The starting design is a 126-residue nanobody that sits against the strands and neighbouring loops of a KTSC domain-containing protein from Sphingobacteriales. All structures and binding effects described here are inferred by computation, and none has been observed experimentally.

Target sequence: MPSAVIKSYRYDGDTQIFEVVYHSGKVYHYLNVPESEYRLFKATMVKGIWFNRHIKNKYAFKEVTPGLNQTDLFTT

Starting nanobody: QVQLQESGGGLVQPGSSLRLSCAASGFTSDDDYEHWVRQAPGKGPEWVSIIMGAGGFENYATSVKGRFSISRDNPSKTLYLQMNSLRPEDSAVYYCARIDPNTLLSIAKLMNSAYRGQGTQVTVSS

The predicted pose of the binder on its target:
């Protein structure tokens, strides 16, 4: 449903953090995701299904509060 | 605003070890990411390592993996970087940086002085 549907994503090959933004507005970081796994995710035509099968249940994660930058740490 | 202070740098020979420390004053959250970045003269900044204060996550740049180890003492909120088997190419000013998770992906933003310390010089020379 909308809260489970991926809206956007990004991946950092140095830190191996895979950030996923859902249409609900929730943001998650999946940790220690190898770049090879991210590349398979990018290549699939069924991203939500593939993600739930290969990333969501395999890697530790944390929910990220959307960044507010009033006292900007480094960005925004 | 959190204040960060790096220490532990010095002039050493190749193959030596150093342990860098980063003291934080002010409120800190275990959910934040903490980083080491470095910058050699005349070069762009280079990300070195990340740790999550809550534990369970750390990672390293390929150039230092296996030689450097990041850790944090949560009661004292002190971040460490153990640097082993130092090489001349490790020579740089090392900075610690503490940021909220929404800023993790930009090395240029990690070098913003608002949330990094003044740096500690590491020089590896034969």
């Amino acid at each position: 449903m909308p809260s489970a549907v991926i809206k956007s994503y990004r991946y950092d090959g140095d830190t191996q953090i895979f950030e996923v933004v859902y249409h609900s507005g929730k943001v998650y970081h999946y940790l220690n995701v190898p770049e090879s796994e991210y590349r398979l995710f990018k290549a699939t035509m069924v991203k939500g299904i593939w993600f739930n099968r290969h990333i969501k249940n395999k890697y530790a994660f944390k929910e990220v509060t959307p960044g507010l930058n009033q006292t900007d740490l480094f960005t925004t | 605003q959190v204040q960060l202070q790096e220490s532990g740098g010095g002039l050493v020979q190749p193959g030596s070890s150093l342990r860098l420390s980063c003291a934080a004053s002010g409120f800190t959250s275990d959910d934040d990411y903490e980083h080491w970045v470095r910058q050699a003269p005349g070069k762009g900044p280079e990300w070195v390592s990340i740790i999550m204060g809550a534990g369970g996550f750390e990672n390293y740049a390929t150039s230092v993996k296996g030689r450097f180890s990041i850790s944090r003492d949560n009661p004292s909120k002190t971040l460490y970087l153990q640097m082993n088997s130092l090489r001349p190419e490790d020579s740089a000013v090392y900075y610690c940086a503490r940021i909220d998770p929404n800023t993790l992906l930009s090395i240029a933003k990690l070098m913003n002085s608002a949330y990094r310390g003044q740096g500690t010089q590491v020089t590896v020379s034969s």

Numbering is sequential along each chain, not by an antibody scheme. In CDR1, Tyr33 lies against target Ile17, His29 and Lys62, hydrogen bonding to the histidine. In CDR2, Met52 and Phe57 meet the surface around target Leu31, while Ile50, Asn59 and framework Trp47 gather around target Thr15. From CDR3, Pro101 and Asn102 reach the target loop at Val64 to Pro66. Each mutant is built on and compared with the current lead, initially this design.

The first mutant combines D100G and N102G in CDR3, and its predicted binding is better. Asn102 gives up its contacts with target Thr65 and Pro66, the pose shifts, and the Gly102 backbone hydrogen bonds to target Arg10. Position 100 only grazes the target in either form. The glycines may let the loop settle more favorably, and both are carried forward.

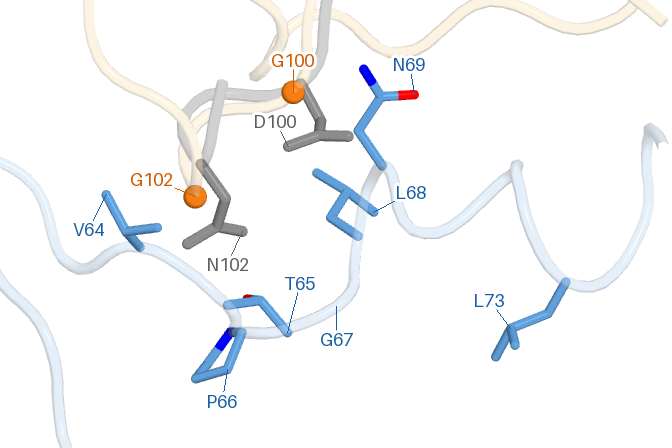
N102G and D100G beside the target loop from Val64 to Asn69, with old side chains gray, new ones orange and target residues blue. These views use one predicted model apiece and draw its polar contacts as dashes; the text goes by what most predictions agree on, which may be fewer bonds.

Introducing M52I, G55A and F57Y in CDR2 gives an improvement in modelled binding. Tyr57 keeps the phenylalanine's packing against target Ile17, Leu31 and Asn32 and adds hydrogen bonds to the backbone of Thr15 and Asn32. In the shifted pose, Ile52 meets target Leu31 and Lys62 more lightly than methionine did, and Ala55 just reaches them. The new hydroxyl is a plausible cause, although it is not tested alone. All three replacements are kept.

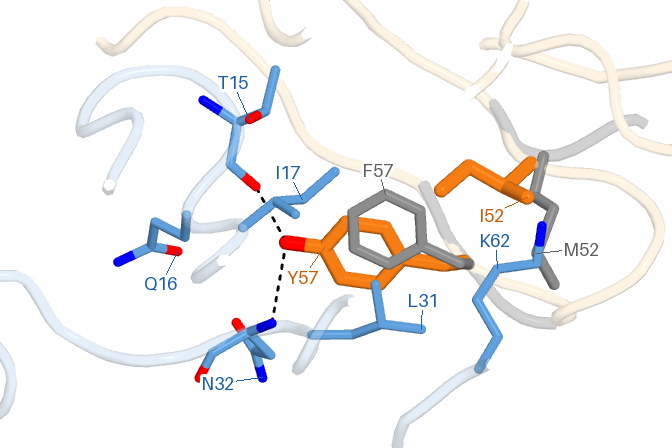
F57Y and M52I near target Thr15, Leu31, Asn32 and Lys62, with the old binder laid onto the new pose.

The binder bearing Y57H is predicted to engage the target far less tightly than the current lead. It yields no reliable pose, so its contacts cannot be read. The smaller, more polar imidazole probably cannot both cover target Ile17 and Leu31 and reach the backbone groups that tyrosine bonds to. Tyr57 stays.

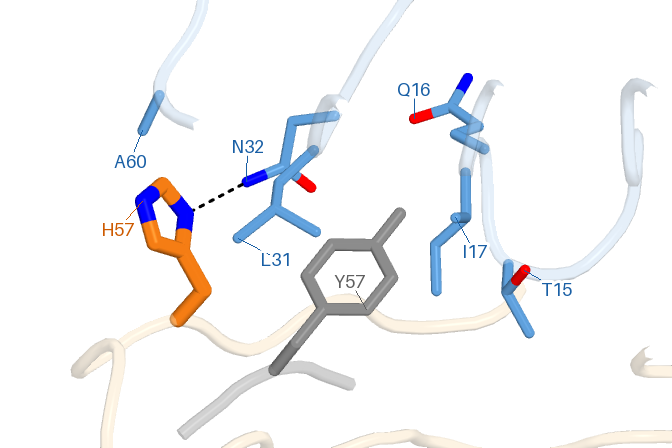
Y57H among target Thr15, Ile17, Leu31 and Asn32.

Together, F27Y and Y33V in CDR1 make the nanobody bind far worse in the model, and neither is kept. No dependable placement emerges. Phe27 has no lasting target contact in the current lead, whereas Tyr33 rests on target Ile17, His29 and Lys62. Suspicion therefore falls on valine, which has neither the ring nor the hydrogen bonding group of tyrosine.

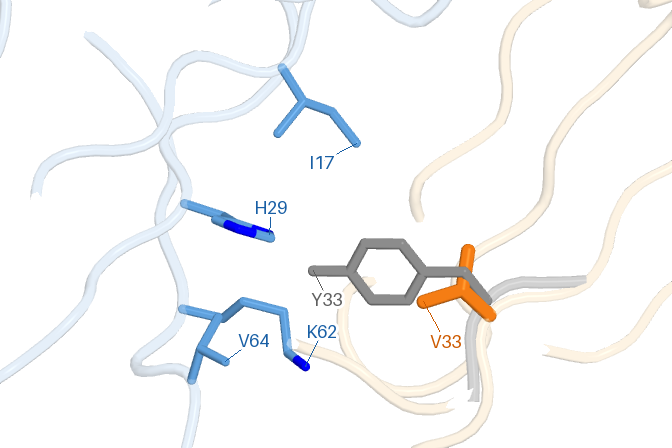
Y33V laid onto the earlier pose, beside target Ile17, His29 and Lys62.

The combination of A54S, I99V, T103R and I107P seems to enhance predicted affinity. Ser54 hydrogen bonds to target Lys62, where alanine made no steady contact. Thr103 only brushed target Arg10, but the long, positive Arg103 forms a salt bridge with target Asp72. Val99 stays off the interface, and Pro107 skims target Asp14. As the pose adjusts, binder Leu104 gains packing against His29 and binder Tyr33 loses it against Lys62. The new polar contacts may explain the gain, and all four replacements enter the current lead.

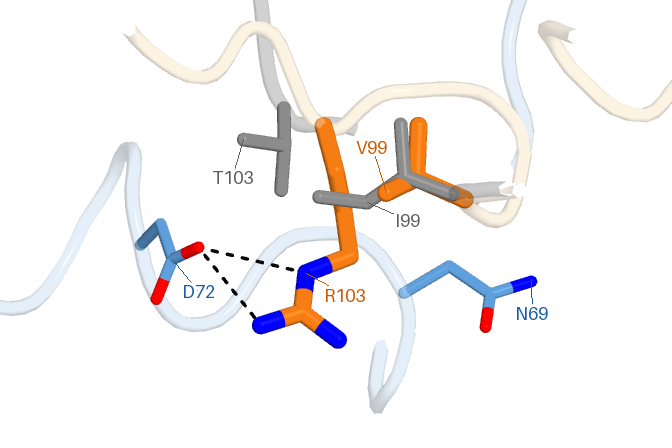
T103R and I99V with target Asn69 and Asp72, the old binder laid onto the new pose.

Relative to the current lead, Y57F with L104F is computed to strongly disfavor complex formation. Phe57 preserves the ring packing but cannot bond to the backbone of target Thr15 and Asn32. Phe104 spreads beyond target Ile17 and His29 onto the charged Arg10, Asp12 and Glu19, and loses leucine's backbone hydrogen bond to Arg10. Broader packing apparently does not repay the lost bonds, and the pair is dropped.

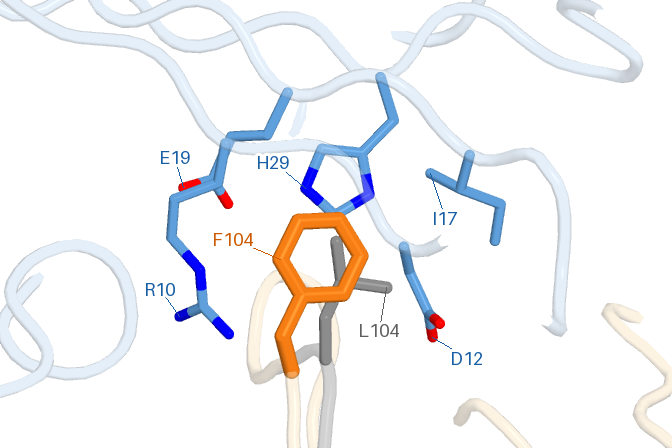
L104F against target Arg10, Asp12, Ile17, Glu19 and His29.

The mutant carrying Y57W and R103K is judged worse in predicted binding. Tryptophan covers the same target residues as Tyr57 but lacks its hydrogen bonds to the target backbone. Lys103 keeps the positive charge, yet in the shifted pose it loses the bridge to target Asp72 and merely grazes His29. Either loss could matter, and the current lead stands.

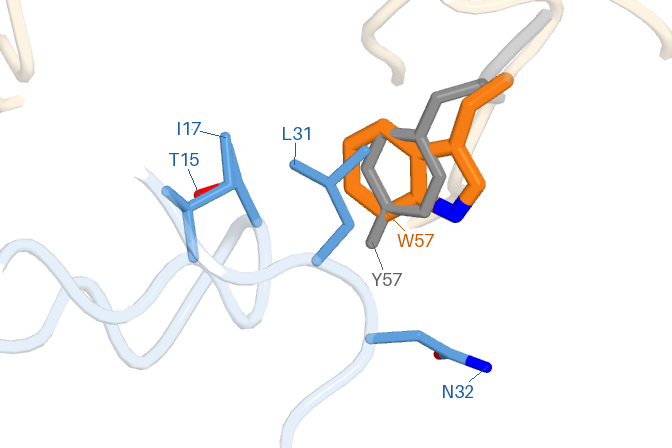
Y57W near target Thr15, Ile17, Leu31 and Asn32, with the old binder laid onto the new pose.

Introducing I50L and S54Y brings a decline in computed binding. Leu50 rests on target Thr15 as isoleucine did, while Tyr54 trades serine's hydrogen bond to target Lys62 for packing against Phe74. The pose moves, adding contacts with target Lys62 and Val64 but parting binder Arg103 from Asp72. The bulkier residue at 54 may drive this rearrangement, and neither replacement is retained.

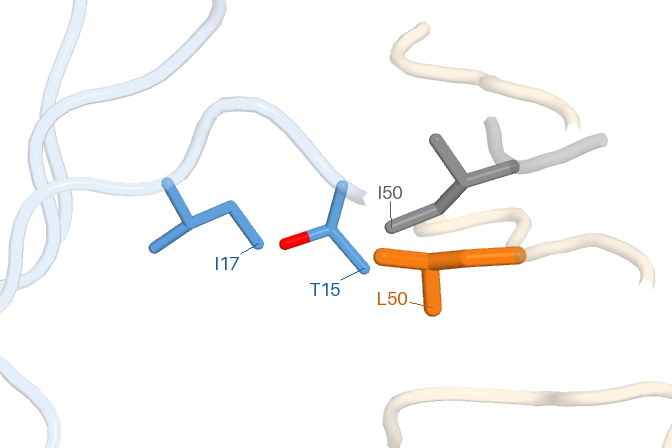
I50L beside target Thr15 and Ile17.

The binder bearing A108S is expected to engage the target about as tightly as the current lead. This CDR3 position makes no persistent target contact as either residue, so the added hydroxyl presumably has no partner across the interface. Ala108 remains.

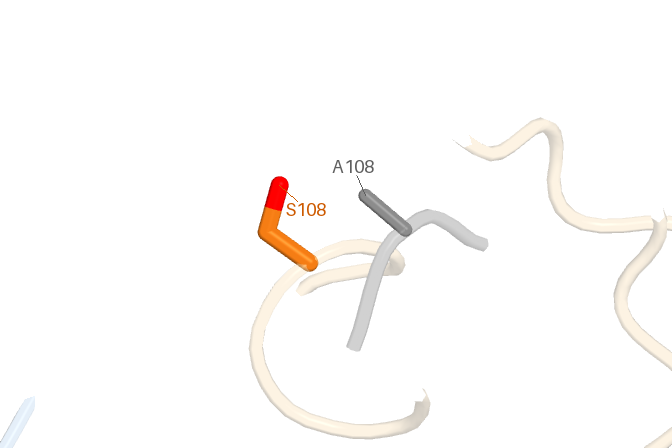
A108S, with no target residue close enough to be drawn.

Combining Y33G, R103K and L104I makes predicted binding far worse, and the mutant is discarded without a trustworthy pose. Glycine removes the ring that lay on target Ile17 and His29, while the other replacements alter the binder's partner for Asp72 and the leucine that shares the His29 patch. Losing the ring is the most drastic change chemically, but the effects cannot be separated.

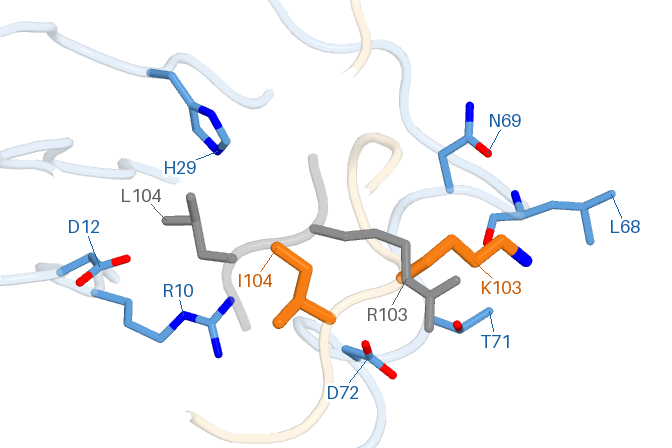
L104I and R103K laid onto the earlier pose, near target Arg10, His29 and Asp72.

D31Y with Y33D seems to diminish modelled affinity. The salt bridge to target Lys62 passes from Asp31 to Asp33, but Tyr31 finds no stable contact to make up for those of Tyr33 with target Ile17 and His29. CDR3 gains contacts as the binder shifts, while Ser54 loses its bond to Lys62 and Tyr57 loses part of its hold. Ring and charge do not appear interchangeable, and the swap is rejected.

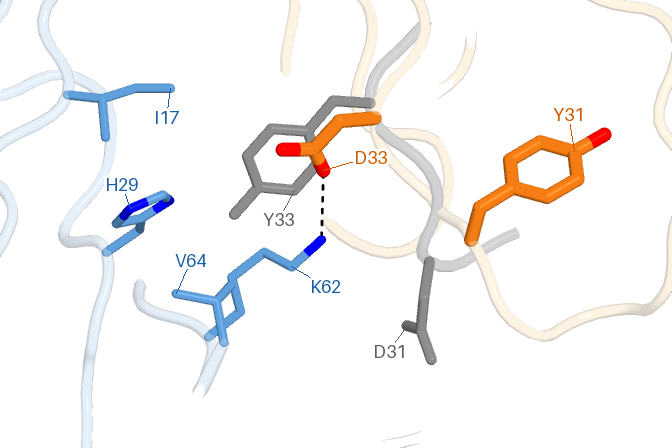
Y33D and D31Y near target Ile17, His29, Lys62 and Val64.

Relative to the current lead, Y33N, N59T, P101T and R103N together are predicted to disfavor complex formation greatly. The model cannot place this mutant with confidence. Pro101 had only a marginal contact, but the other positions supplied the ring on target His29, hydrogen bonds to Thr15 and Gln16, and the charge facing Asp72. Disturbing all three CDRs probably removes too much at once, and nothing is carried forward.

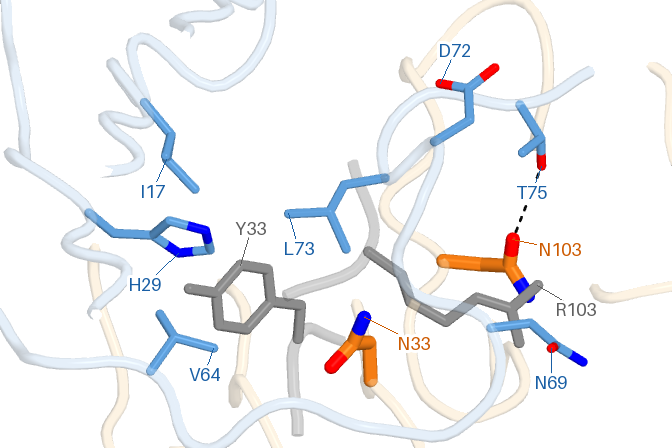
R103N and Y33N with target Ile17, His29 and Asp72.

The mutant with Y57F, R103H and L104I is judged far worse in computed binding. Phe57 again lacks the hydrogen bonds of tyrosine, and His103 lies against target Gly67 and Gln70 with no salt bridge. Ile104 still covers target Ile17 and His29 and adds Asp12, but its backbone bonds to Leu73 in place of Arg10. The result fits a role for the Tyr57 hydroxyl without isolating it, and the current lead is unchanged.

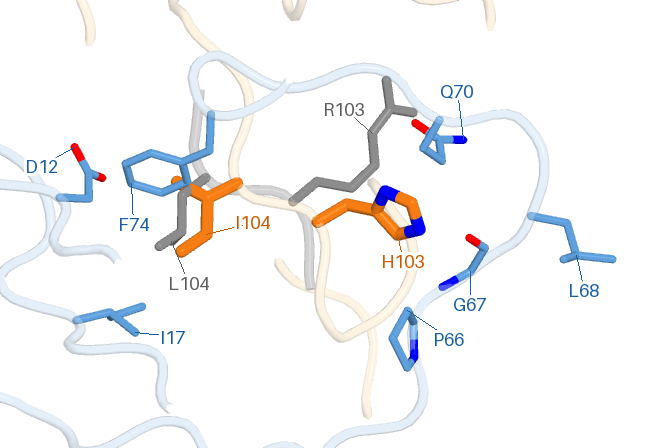
L104I and R103H near target Asp12, Ile17, Gly67 and Gln70.

Introducing Y57D and N59D produces a steep decline in predicted binding, with no credible pose. Aspartate at 57 substitutes a charge for the ring over the hydrophobic target residues Ile17 and Leu31. At 59 it removes the amide that bonded to target Gln16 and the Thr15 backbone. Repulsion from nearby target Asp14 may add to the cost, and both replacements are set aside.

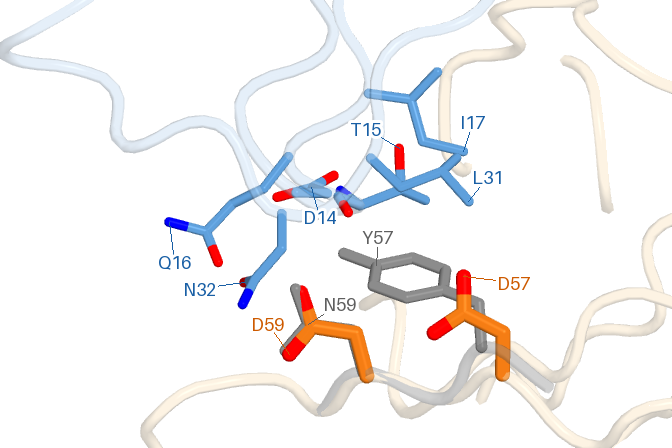
Y57D and N59D laid onto the earlier pose, beside target Asp14, Thr15, Gln16, Ile17 and Leu31.

The binder bearing G53V in CDR2 is predicted to engage the target more tightly, and it becomes the current lead. Neither glycine nor valine contacts the target steadily, so local contacts do not explain the gain. Valine may instead restrict the loop's shape. In the shifted pose, binder Tyr33 and Ile52 pack against target Lys62, and the Gly100 backbone bonds to target Asn69. Binder Arg103 loses its bridge to Asp72 and pairs with target Glu19.

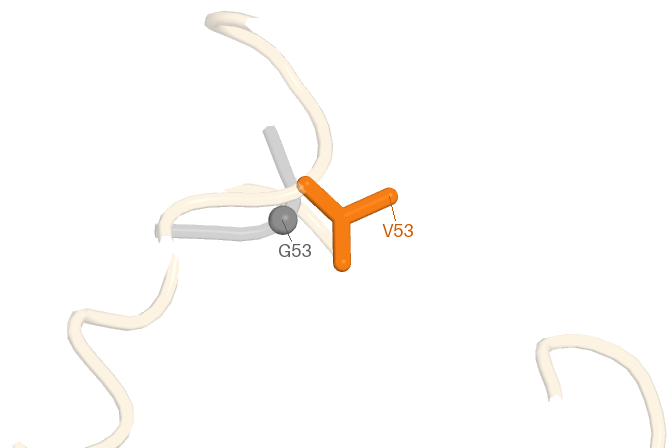
G53V, with no target residue near enough to be shown.

Relative to the current lead, N59S, G102A and L104H seem to strongly disfavor the modelled complex. Ser59 bonds to the backbone of target Asp14, giving up asparagine's bonds to Thr15 and Gln16. His104 bonds to target Asp12 but abandons leucine's packing against Ile17, Glu19 and His29 and its backbone bonds to Arg10 and Glu19. Ala102, like glycine, makes only glancing contact, yet neighbouring backbone bonds to target Thr65 and Asn69 disappear as the pose moves. The new contacts appear to be poor compensation, and the mutant is not kept.

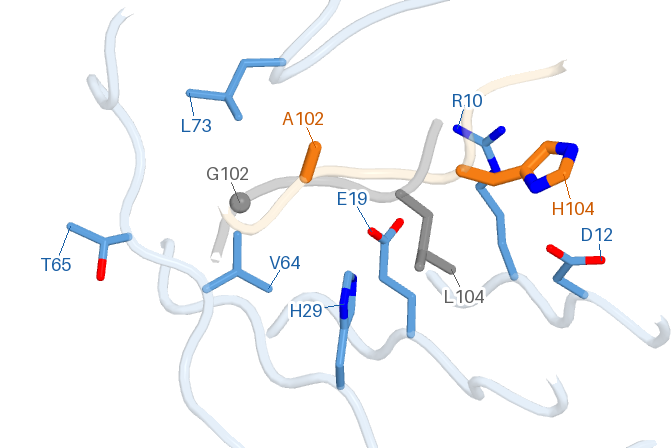
L104H and G102A near target Arg10, Asp12, Glu19, His29 and Val64.

The best design overall is therefore the G53V mutant, which also carries M52I, A54S, G55A, F57Y, I99V, D100G, N102G, T103R and I107P. It is predicted to bind far better than the starting design, and its interface is modelled with confidence.

Final nanobody: QVQLQESGGGLVQPGSSLRLSCAASGFTSDDDYEHWVRQAPGKGPEWVSIIIVSAGYENYATSVKGRFSISRDNPSKTLYLQMNSLRPEDSAVYYCARVGPGRLLSPAKLMNSAYRGQGTQVTVSS

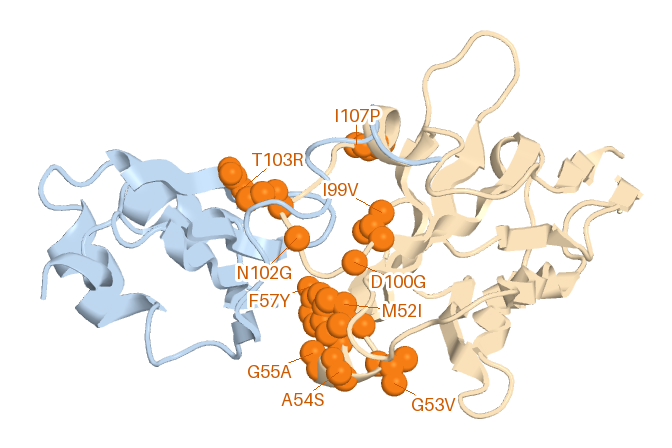
The final complex, with the target pale blue, the binder pale orange and side chains that differ from the start as orange spheres.

The predictions favor a binder that covers the target's Ile17, His29 and Leu31 surface while hydrogen bonding around its edges. Tyrosines at binder positions 33 and 57 do both, and Leu104 combines aliphatic packing with backbone bonds to target Arg10 and Glu19. Around them, Trp47, Ile50 and the Asn59 amide hold the target's Thr15 loop, Asp31 and Ser54 offer a charge and a small hydroxyl to target Lys62, and Arg103 reaches a target carboxylate. Valine at 53 and the glycine pair at 100 and 102 are also favored, probably through loop shape.

The predictions argue against removing the ring at 33, exchanging Tyr57 even for another aromatic residue, or making 57 and 59 acidic together. Mutants that replace Asn59, Arg103 or Leu104 also all fare worse, although these positions change only alongside others, so their individual requirements are less certain.